The target is a putative sterol carrier protein from Flammeovirgaceae, or possibly one domain of it.

Target sequence: MENVTVEEIMKSYQVRFLKDKAEGKTLCIQFDISGEGGKAFTLQIQNGTLETIEGLEGNADCVMSATAENYIQLETGVLNPVTAMFTGKVKASNMLKVTEFTSLFRGFVSVKNEGLI

Starting nanobody, numbered sequentially along the chain: QVQLQESGGGLVQAGGSLRLSCAASGNTSNIYVMGWYRQAPGKEREFVASIDRDGEIHYADSVKGRFTISRDNAKNTVYLQMNSLKPEDTAVYYCAVVKLLGRSEYAISFYWGQGTQVTVSS

Structure prediction before any mutation:
């Protein structure tokens, strides 16, 4: 999983999105990814649709914070999510919303291995 | 539910040592990570050390080489040996554990102790 960027991961959410599981749901997750190669963006889920917005927009249900390096390691499976949260390498303002969010998406590695991205 | 009981805090001179203990009780099944955070006056709570059920250990950079975390799985107890203490280590130390709630790596629950005061004087 070489040369993965925050931009690539951000764009991957559209392919990873489980539309049928998102029917009737509203969820706003902001990503505050800092450091070299970092980017702020927002994923807005509304009744089975997903919109990616540049910047930290709207009233977030959860804000996820990490450096670009840690975020990439998390999404590529190098960094265990539980360890990331416990050590503070990845922070989330509402962990119940993290769980809901992850239930609406396939993993980055899974879709990459299938050649879908 | 998990209940966490810290002990071992107190007042110590710079250069001294303290050993903190935290016993977990109640529903202790599926405890994945045990560890320590601390909070100094006017600052945010910060990570200190963790040990997972496979024995993998992590330390904050500020305590590496001075603090040692260990775990007694039979007693569901985590220990923090704090050596070469500095005034900057003065804080309330909180025991924390993470339980897995299900099959998702993100379905987790954090449990916190009430904290134990560590004061390091010069």
């Amino acid at each position: 999983m070489e040369n993965v960027t925050v931009e690539e991961i951000m764009k991957s959410y559209q392919v990873r999105f489980l539309k049928d599981k998102a029917e009737g749901k509203t969820l706003c997750i902001q990503f505050d990814i800092s450091g070299e190669g970092g980017k702020a963006f927002t994923l807005q889920i509304q009744n089975g649709t997903l919109e990616t917005i540049e910047g930290l927009e709207g009233n977030a249900d959860c804000v996820m914070s990490a450096t670009a390096e840690n975020y990439i390691q998390l999404e590529t499976g190098v960094l265990n999510p539980v360890t990331a949260m416990f050590t503070g390498k990845v922070k989330a303002s509402n962990m119940l919303k993290v769980t809901e969010f992850t239930s609406l998406f396939r993993g980055f590695v899974s879709v990459k291995n299938e050649g879908l991205i | 539910q998990v209940q966490l009981q810290e002990s071992g805090g107190g007042l110590v001179q710079a250069g001294g040592s303290l050993r903190l203990s935290c016993a977990a009780s109640g529903n202790t099944s599926n405890i994945y990570v045990m560890g320590w955070y601390r909070q100094a006056p006017g600052k945010e709570r910060e990570f200190v050390a963790s040990i997972d059920r496979d024995g993998e250990i992590h330390y904050a950079d500020s305590v590496k080489g001075r603090f040692t975390i260990s775990r007694d799985n039979a007693k569901n107890t985590v220990y923090l040996q704090m050596n070469s203490l500095k005034p900057e280590d003065t804080a309330v130390y909180y025991c924390a554990v993470v339980k897995l709630l299900g099959r998702s790596e993100y379905a987790i629950s954090f449990y916190w102790g009430q904290g134990t005061q560590v004061t390091v004087s010069s």

All structures and binding outcomes here are computed predictions, not measurements.

With arginine in place of the binder's Gly35 and glycine in place of its Ser104, the predicted association with the target deteriorates. Gly35 in CDR1 only grazes the target's Phe86, as Ser104 in CDR3 does the target's Thr102. The variant has no reliable pose. A long, charged arginine may crowd Phe86, but the two mutations cannot be judged separately, and the starting design remains the parent sequence.

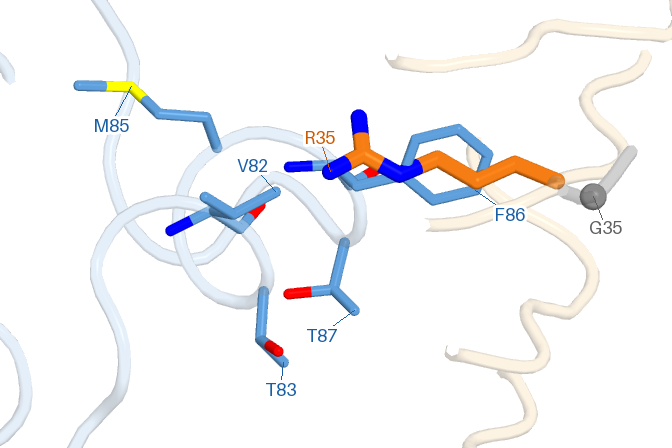
Arginine in place of Gly35, overlaid on the earlier pose by the target's Val82, Met85 and Phe86, with the old side chain gray, the new one orange and target residues blue. Throughout, dashed lines are the polar contacts of just the one model drawn; only those that persist from model to model count as bonds in the text.

It would seem that leucine in place of Ala107, together with proline in place of Phe110, leaves predicted affinity lower. In CDR3, Ala107 hardly reaches the target's Thr99, whereas Phe110 lies against its Met85, Phe86 and Met95. No convincing complex emerges. Losing an aromatic ring from that greasy patch is a plausible cause, though proline also constrains the backbone and the leucine may contribute.

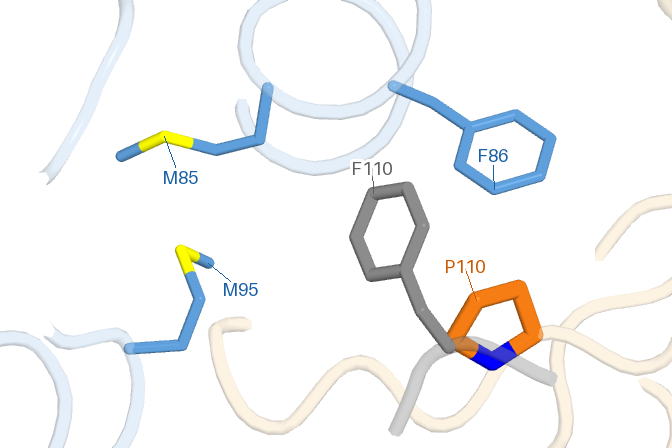
Proline in place of Phe110, with the target's Met85, Phe86 and Met95.

The next trial models methionine in place of Leu100 and glycine in place of Phe110, and the pair appears to impair binding. Leu100 in CDR3 only brushes the target's Val82, while glycine leaves no side chain to cover the patch under Phe110. Again the binder cannot be placed with confidence. Two setbacks now involve Phe110, which suggests that it matters, although neither isolates it.

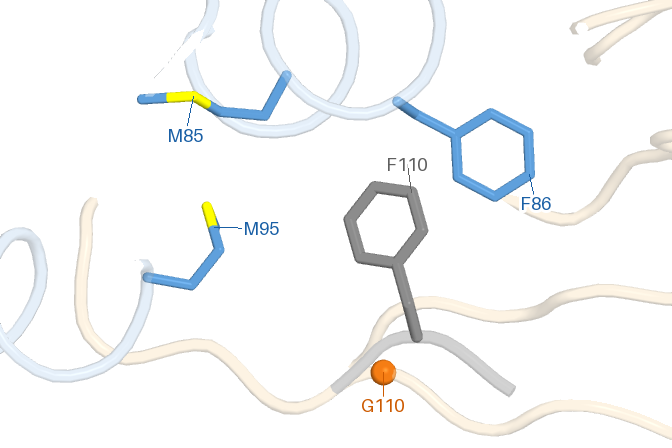
Glycine in place of Phe110, with the target's Met85, Phe86 and Met95.

Relative to the parent sequence, asparagine in place of Ser104 is predicted to favor complex formation. Serine scarcely meets the target's Thr102, but the longer amide hydrogen-bonds to it. That bond probably outweighs the contact lost between the binder's Ile108 and the target's Met85. Asn104 is carried forward.

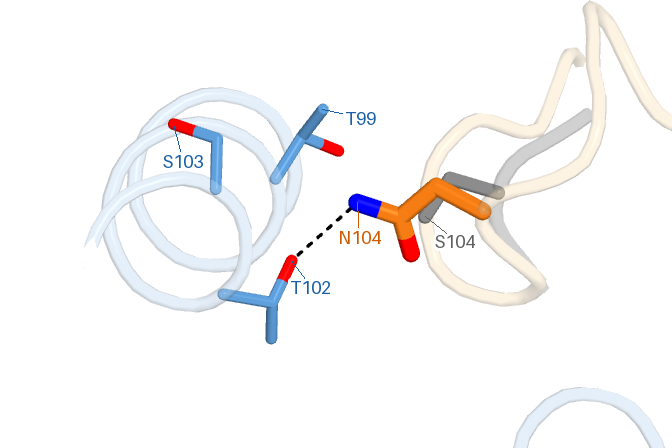
Asparagine in place of Ser104, with the target's Thr99, Thr102 and Ser103.

With asparagine in place of His58, the modeled association seems to hold. This CDR2 histidine rests on the target's Thr83 and Thr87, and the smaller asparagine keeps only Thr87. The contact with Thr83 apparently counts for little here. The parent sequence retains histidine.

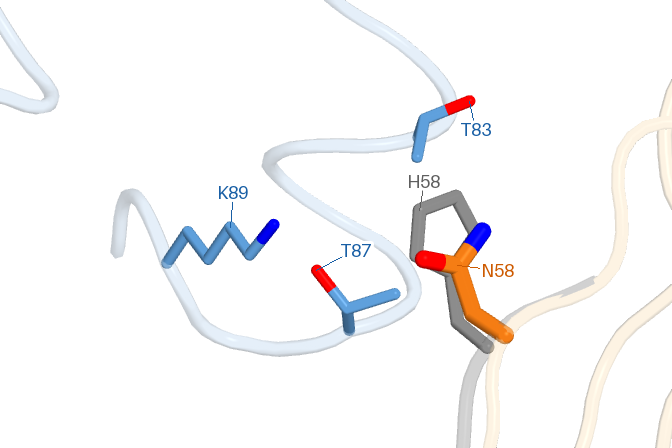
Asparagine in place of His58, with the target's Thr83, Thr87 and Lys89.

It would seem that alanine in place of Val98 leaves predicted affinity higher. In CDR3, valine touches the target's Val82 and Phe86, and alanine only Phe86. However, the binder's Val33 and Leu100 now reach Val82, and its Tyr106 reaches the target's Leu74. Trimming a branched side chain may let the surrounding loops settle closer. Ala98 joins the parent sequence.

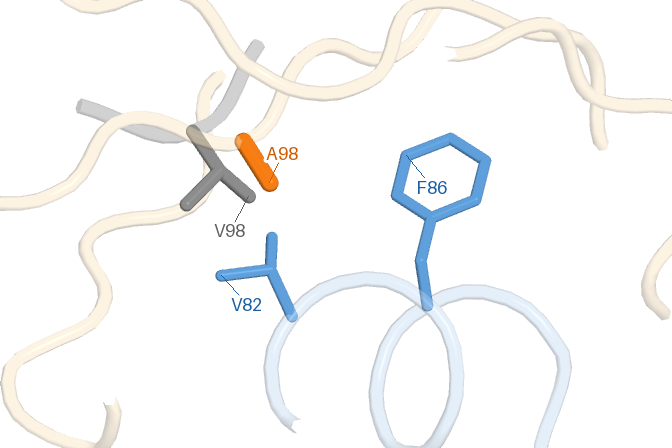
Alanine in place of Val98, with the target's Val82 and Phe86.

Isoleucine in place of Ala96 is modeled alongside methionine in place of Tyr106, both in CDR3, and together they appear to impair binding severely. Ala96 sits against the target's Phe86. Tyr106 spans the target's Leu74, Pro81, Met85, Val98 and Thr102, and its backbone hydrogen-bonds to Thr99. The variant finds no dependable pose. Isoleucine could crowd Phe86, methionine could be a poor substitute for a broad ring, or both.

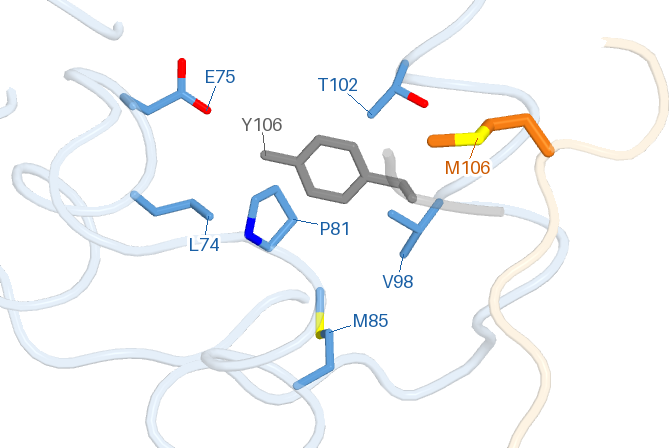
Methionine in place of Tyr106, overlaid on the earlier pose among the target's Leu74, Pro81, Met85, Val98 and Thr102.

Against the same parent sequence, tyrosine in place of Val33 with serine in place of Tyr106 is predicted to disfavor complex formation strongly. Val33 in CDR1 fits against the target's Val82 and Phe86, where tyrosine may be too large, and serine is too small to fill the space Tyr106 occupies. The docking is again too uncertain to read. Tyr106 looks important, but both of its replacements come with a second mutation.

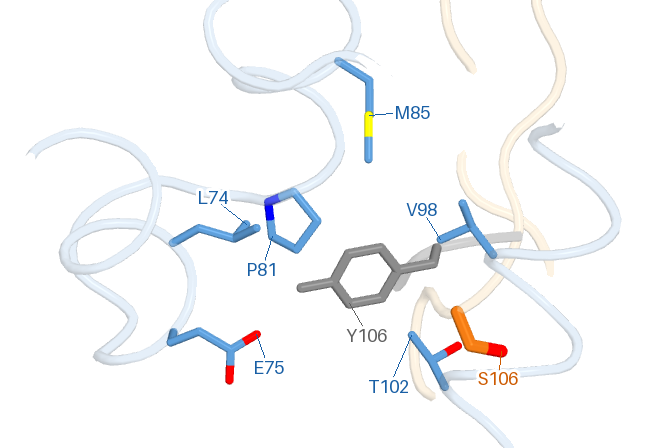
Serine in place of Tyr106, overlaid on the earlier pose among the target's Leu74, Pro81, Met85, Val98 and Thr102.

With histidine in place of Asn104 and leucine in place of Phe110, the predicted association deteriorates sharply. Asn104 hydrogen-bonds to the target's Thr102 and the backbone of its Thr99, while histidine makes no lasting contact. Leucine keeps the target's Phe86 but loses Met85. The binder's Glu105 also leaves the target's Pro81, and Tyr106 loses both Leu74 and its backbone bond to Thr99. Much of CDR3 seems to loosen, and either mutation could be responsible.

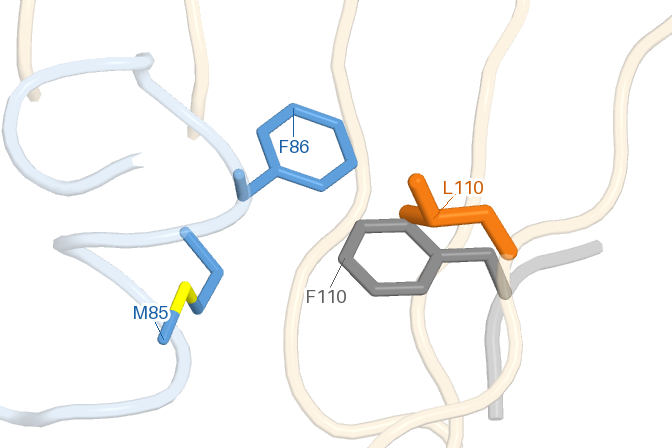
Leucine in place of Phe110, with the target's Met85 and Phe86.

It would seem that arginine in place of Tyr32, combined with phenylalanine in place of Ile108, raises predicted affinity. In CDR1, arginine keeps tyrosine's contact with the target's Val82 and extends to its polar Asn80. In CDR3, phenylalanine meets the same target residues as isoleucine, Val82, Met85 and Met95, perhaps covering them more fully. The binder's Val33 gains the target's Thr83, while Ala98 eases off Phe86 and Leu100 off Val82. The credit cannot be divided, and both mutations are kept.

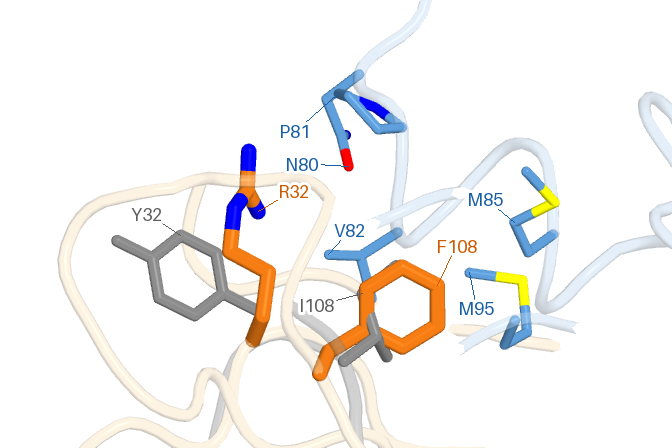
Phenylalanine in place of Ile108 and arginine in place of Tyr32, with the target's Asn80, Val82, Met85 and Met95.

Modeled next are valine in place of Ala98 and isoleucine in place of Glu105, which appear to impair binding greatly. Valine restores packing against the target's Val82 and Phe86. Isoleucine touches the target's Pro81 as glutamate does, and the binder's Phe108 now reaches it too. Yet the binder's Arg32, Val33 and Tyr106 lose the target's Asn80, Thr83 and Val98, respectively. This fits the earlier suggestion that valine props the loops away, although isoleucine may share the blame.

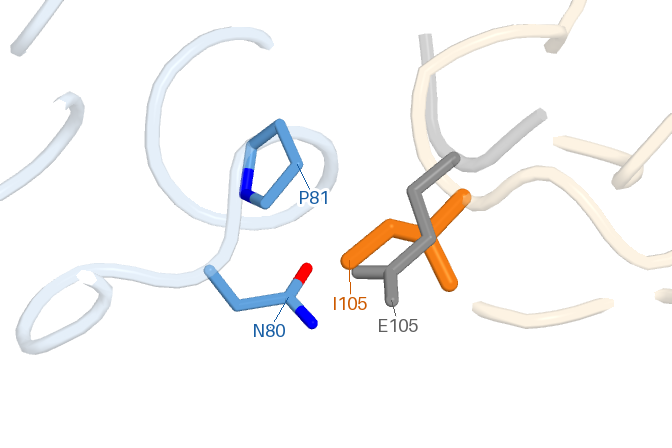
Isoleucine in place of Glu105, with the target's Asn80 and Pro81.

Relative to the parent sequence, phenylalanine in place of Ser29 seems to leave modeled complex formation about the same. Neither side chain at this CDR1 position engages the target consistently, so the added hydrophobic surface presumably has nothing to bury against. Serine stays.

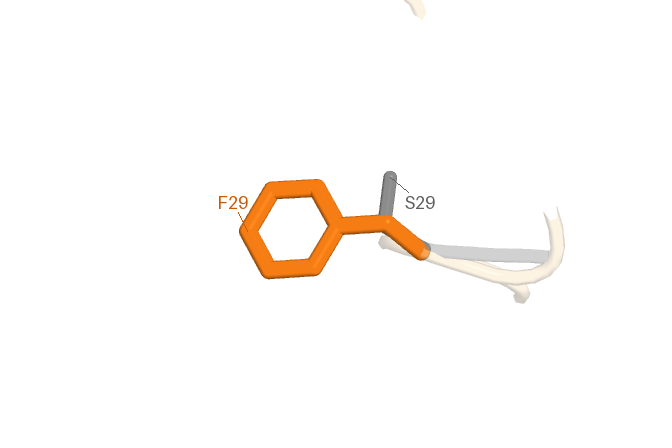
Phenylalanine in place of Ser29, with no target residue near enough to draw.

With tryptophan in place of Phe108, the predicted association deteriorates. Tryptophan still meets the target's Val82, Met85 and Met95, and the binder's His58 and Ala98 even gain the target's Lys89 and Phe86, respectively. The contacts do not explain the decline, though the larger ring may fit less comfortably. Phenylalanine is retained.

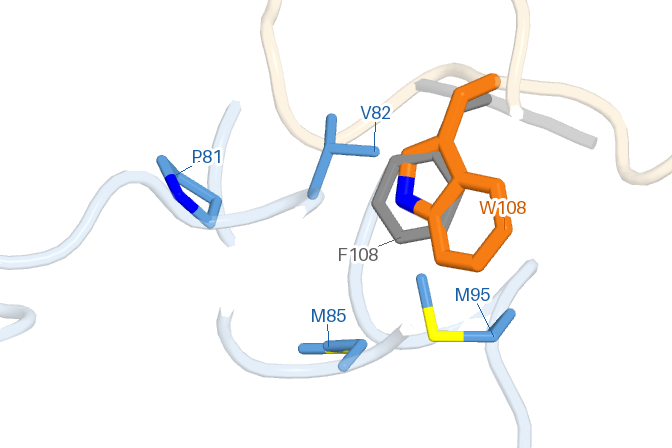
Tryptophan in place of Phe108, with the target's Pro81, Val82, Met85 and Met95.

It would seem that leucine in place of Asn104 leaves predicted affinity far lower. Leucine is about the size of asparagine but cannot form its hydrogen bond to the target's Thr102, and it finds no stable contact instead. The binder's Arg32 also loses the target's Asn80. This single mutation supports the idea that a well-placed polar group is what makes Asn104 useful.

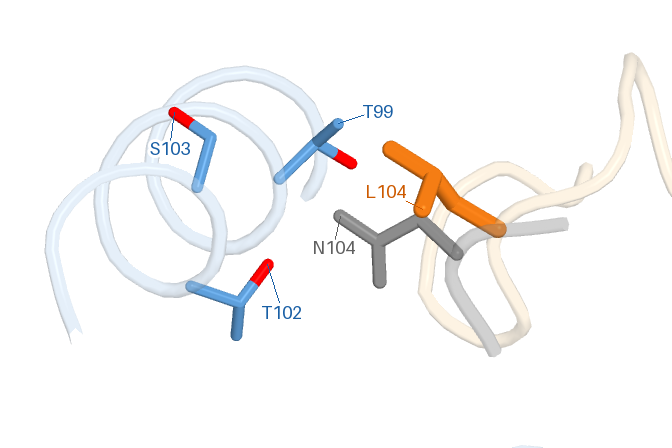
Leucine in place of Asn104, with the target's Thr99, Thr102 and Ser103.

This trial models proline in place of Glu105 and aspartate in place of Ala107, and the combination appears to enhance binding. Glutamate lies against the target's Pro81, whereas proline only skims Pro81 and Val82. Aspartate makes firm contact with the target's Thr99, which alanine hardly reaches. Proline may stiffen CDR3 in a useful shape, and aspartate may suit the polar threonine, but neither is tested alone. Both enter the parent sequence.

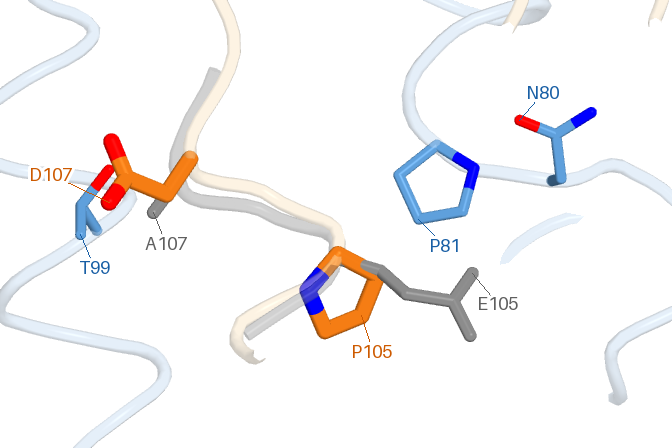
Proline in place of Glu105 and aspartate in place of Ala107, with the target's Asn80, Pro81 and Thr99.

Compared with that parent sequence, lysine in place of Phe108 is predicted to disfavor complex formation heavily. Lysine keeps the target's Val82 and Met85 but loses Met95, and new contacts from the binder's Leu100 to Val82 and Tyr106 to Met85 do not compensate. A flexible, charged side chain is probably a poor match for this nonpolar surface, so Phe108 stays.

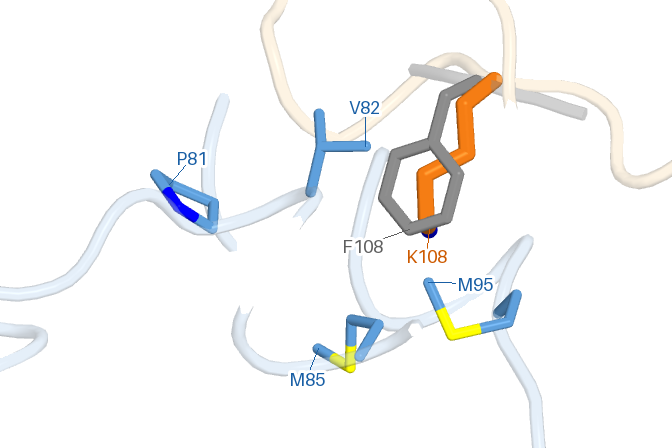
Lysine in place of Phe108, with the target's Pro81, Val82, Met85 and Met95.

The best design overall carries Arg32, Ala98, Asn104, Pro105, Asp107 and Phe108. It is predicted to bind far better than the starting nanobody, and its interface is modeled with confidence.

Final sequence: QVQLQESGGGLVQAGGSLRLSCAASGNTSNIRVMGWYRQAPGKEREFVASIDRDGEIHYADSVKGRFTISRDNAKNTVYLQMNSLKPEDTAVYYCAVAKLLGRNPYDFSFYWGQGTQVTVSS

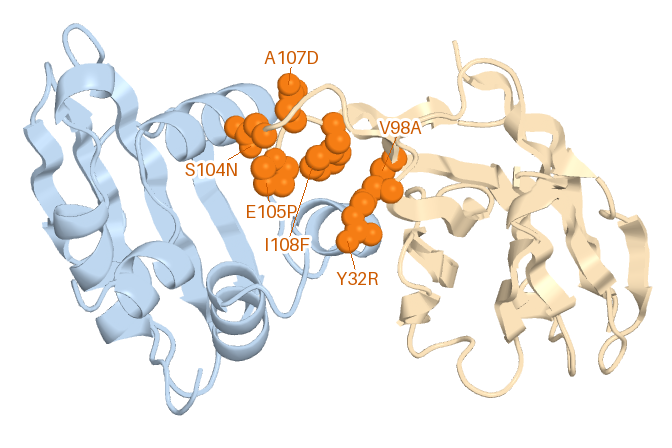
The whole final complex, with the target pale blue, the binder pale orange and the side chains that differ from the start as orange spheres.

The predictions favor a binder that covers the target's largely helical, hydrophobic face around Val82, Met85, Phe86 and Met95. The target's Phe86 is the hub, surrounded by the binder's Val33, Tyr37, Phe47, Ser50, Ala96 and Phe110, with Tyr37 also hydrogen-bonding to its backbone. Phenylalanine suits binder position 108 better than tryptophan or lysine, and a small side chain is preferred at 98. Tyr106 and Phe110 look worth preserving, although the evidence for each comes from paired mutations.

At the polar edge, the models favor asparagine at binder position 104, bonding to the target's Thr102. Arg32 by the target's Asn80 and Asp107 by its Thr99 belong to favorable pairs, with Phe108 and Pro105 respectively, while binder positions 29 and 58 tolerate the changes tried. The predictions argue against removing the CDR3 rings, putting charge on the methionine patch, making position 104 hydrophobic and, more tentatively, adding bulk around the target's Phe86.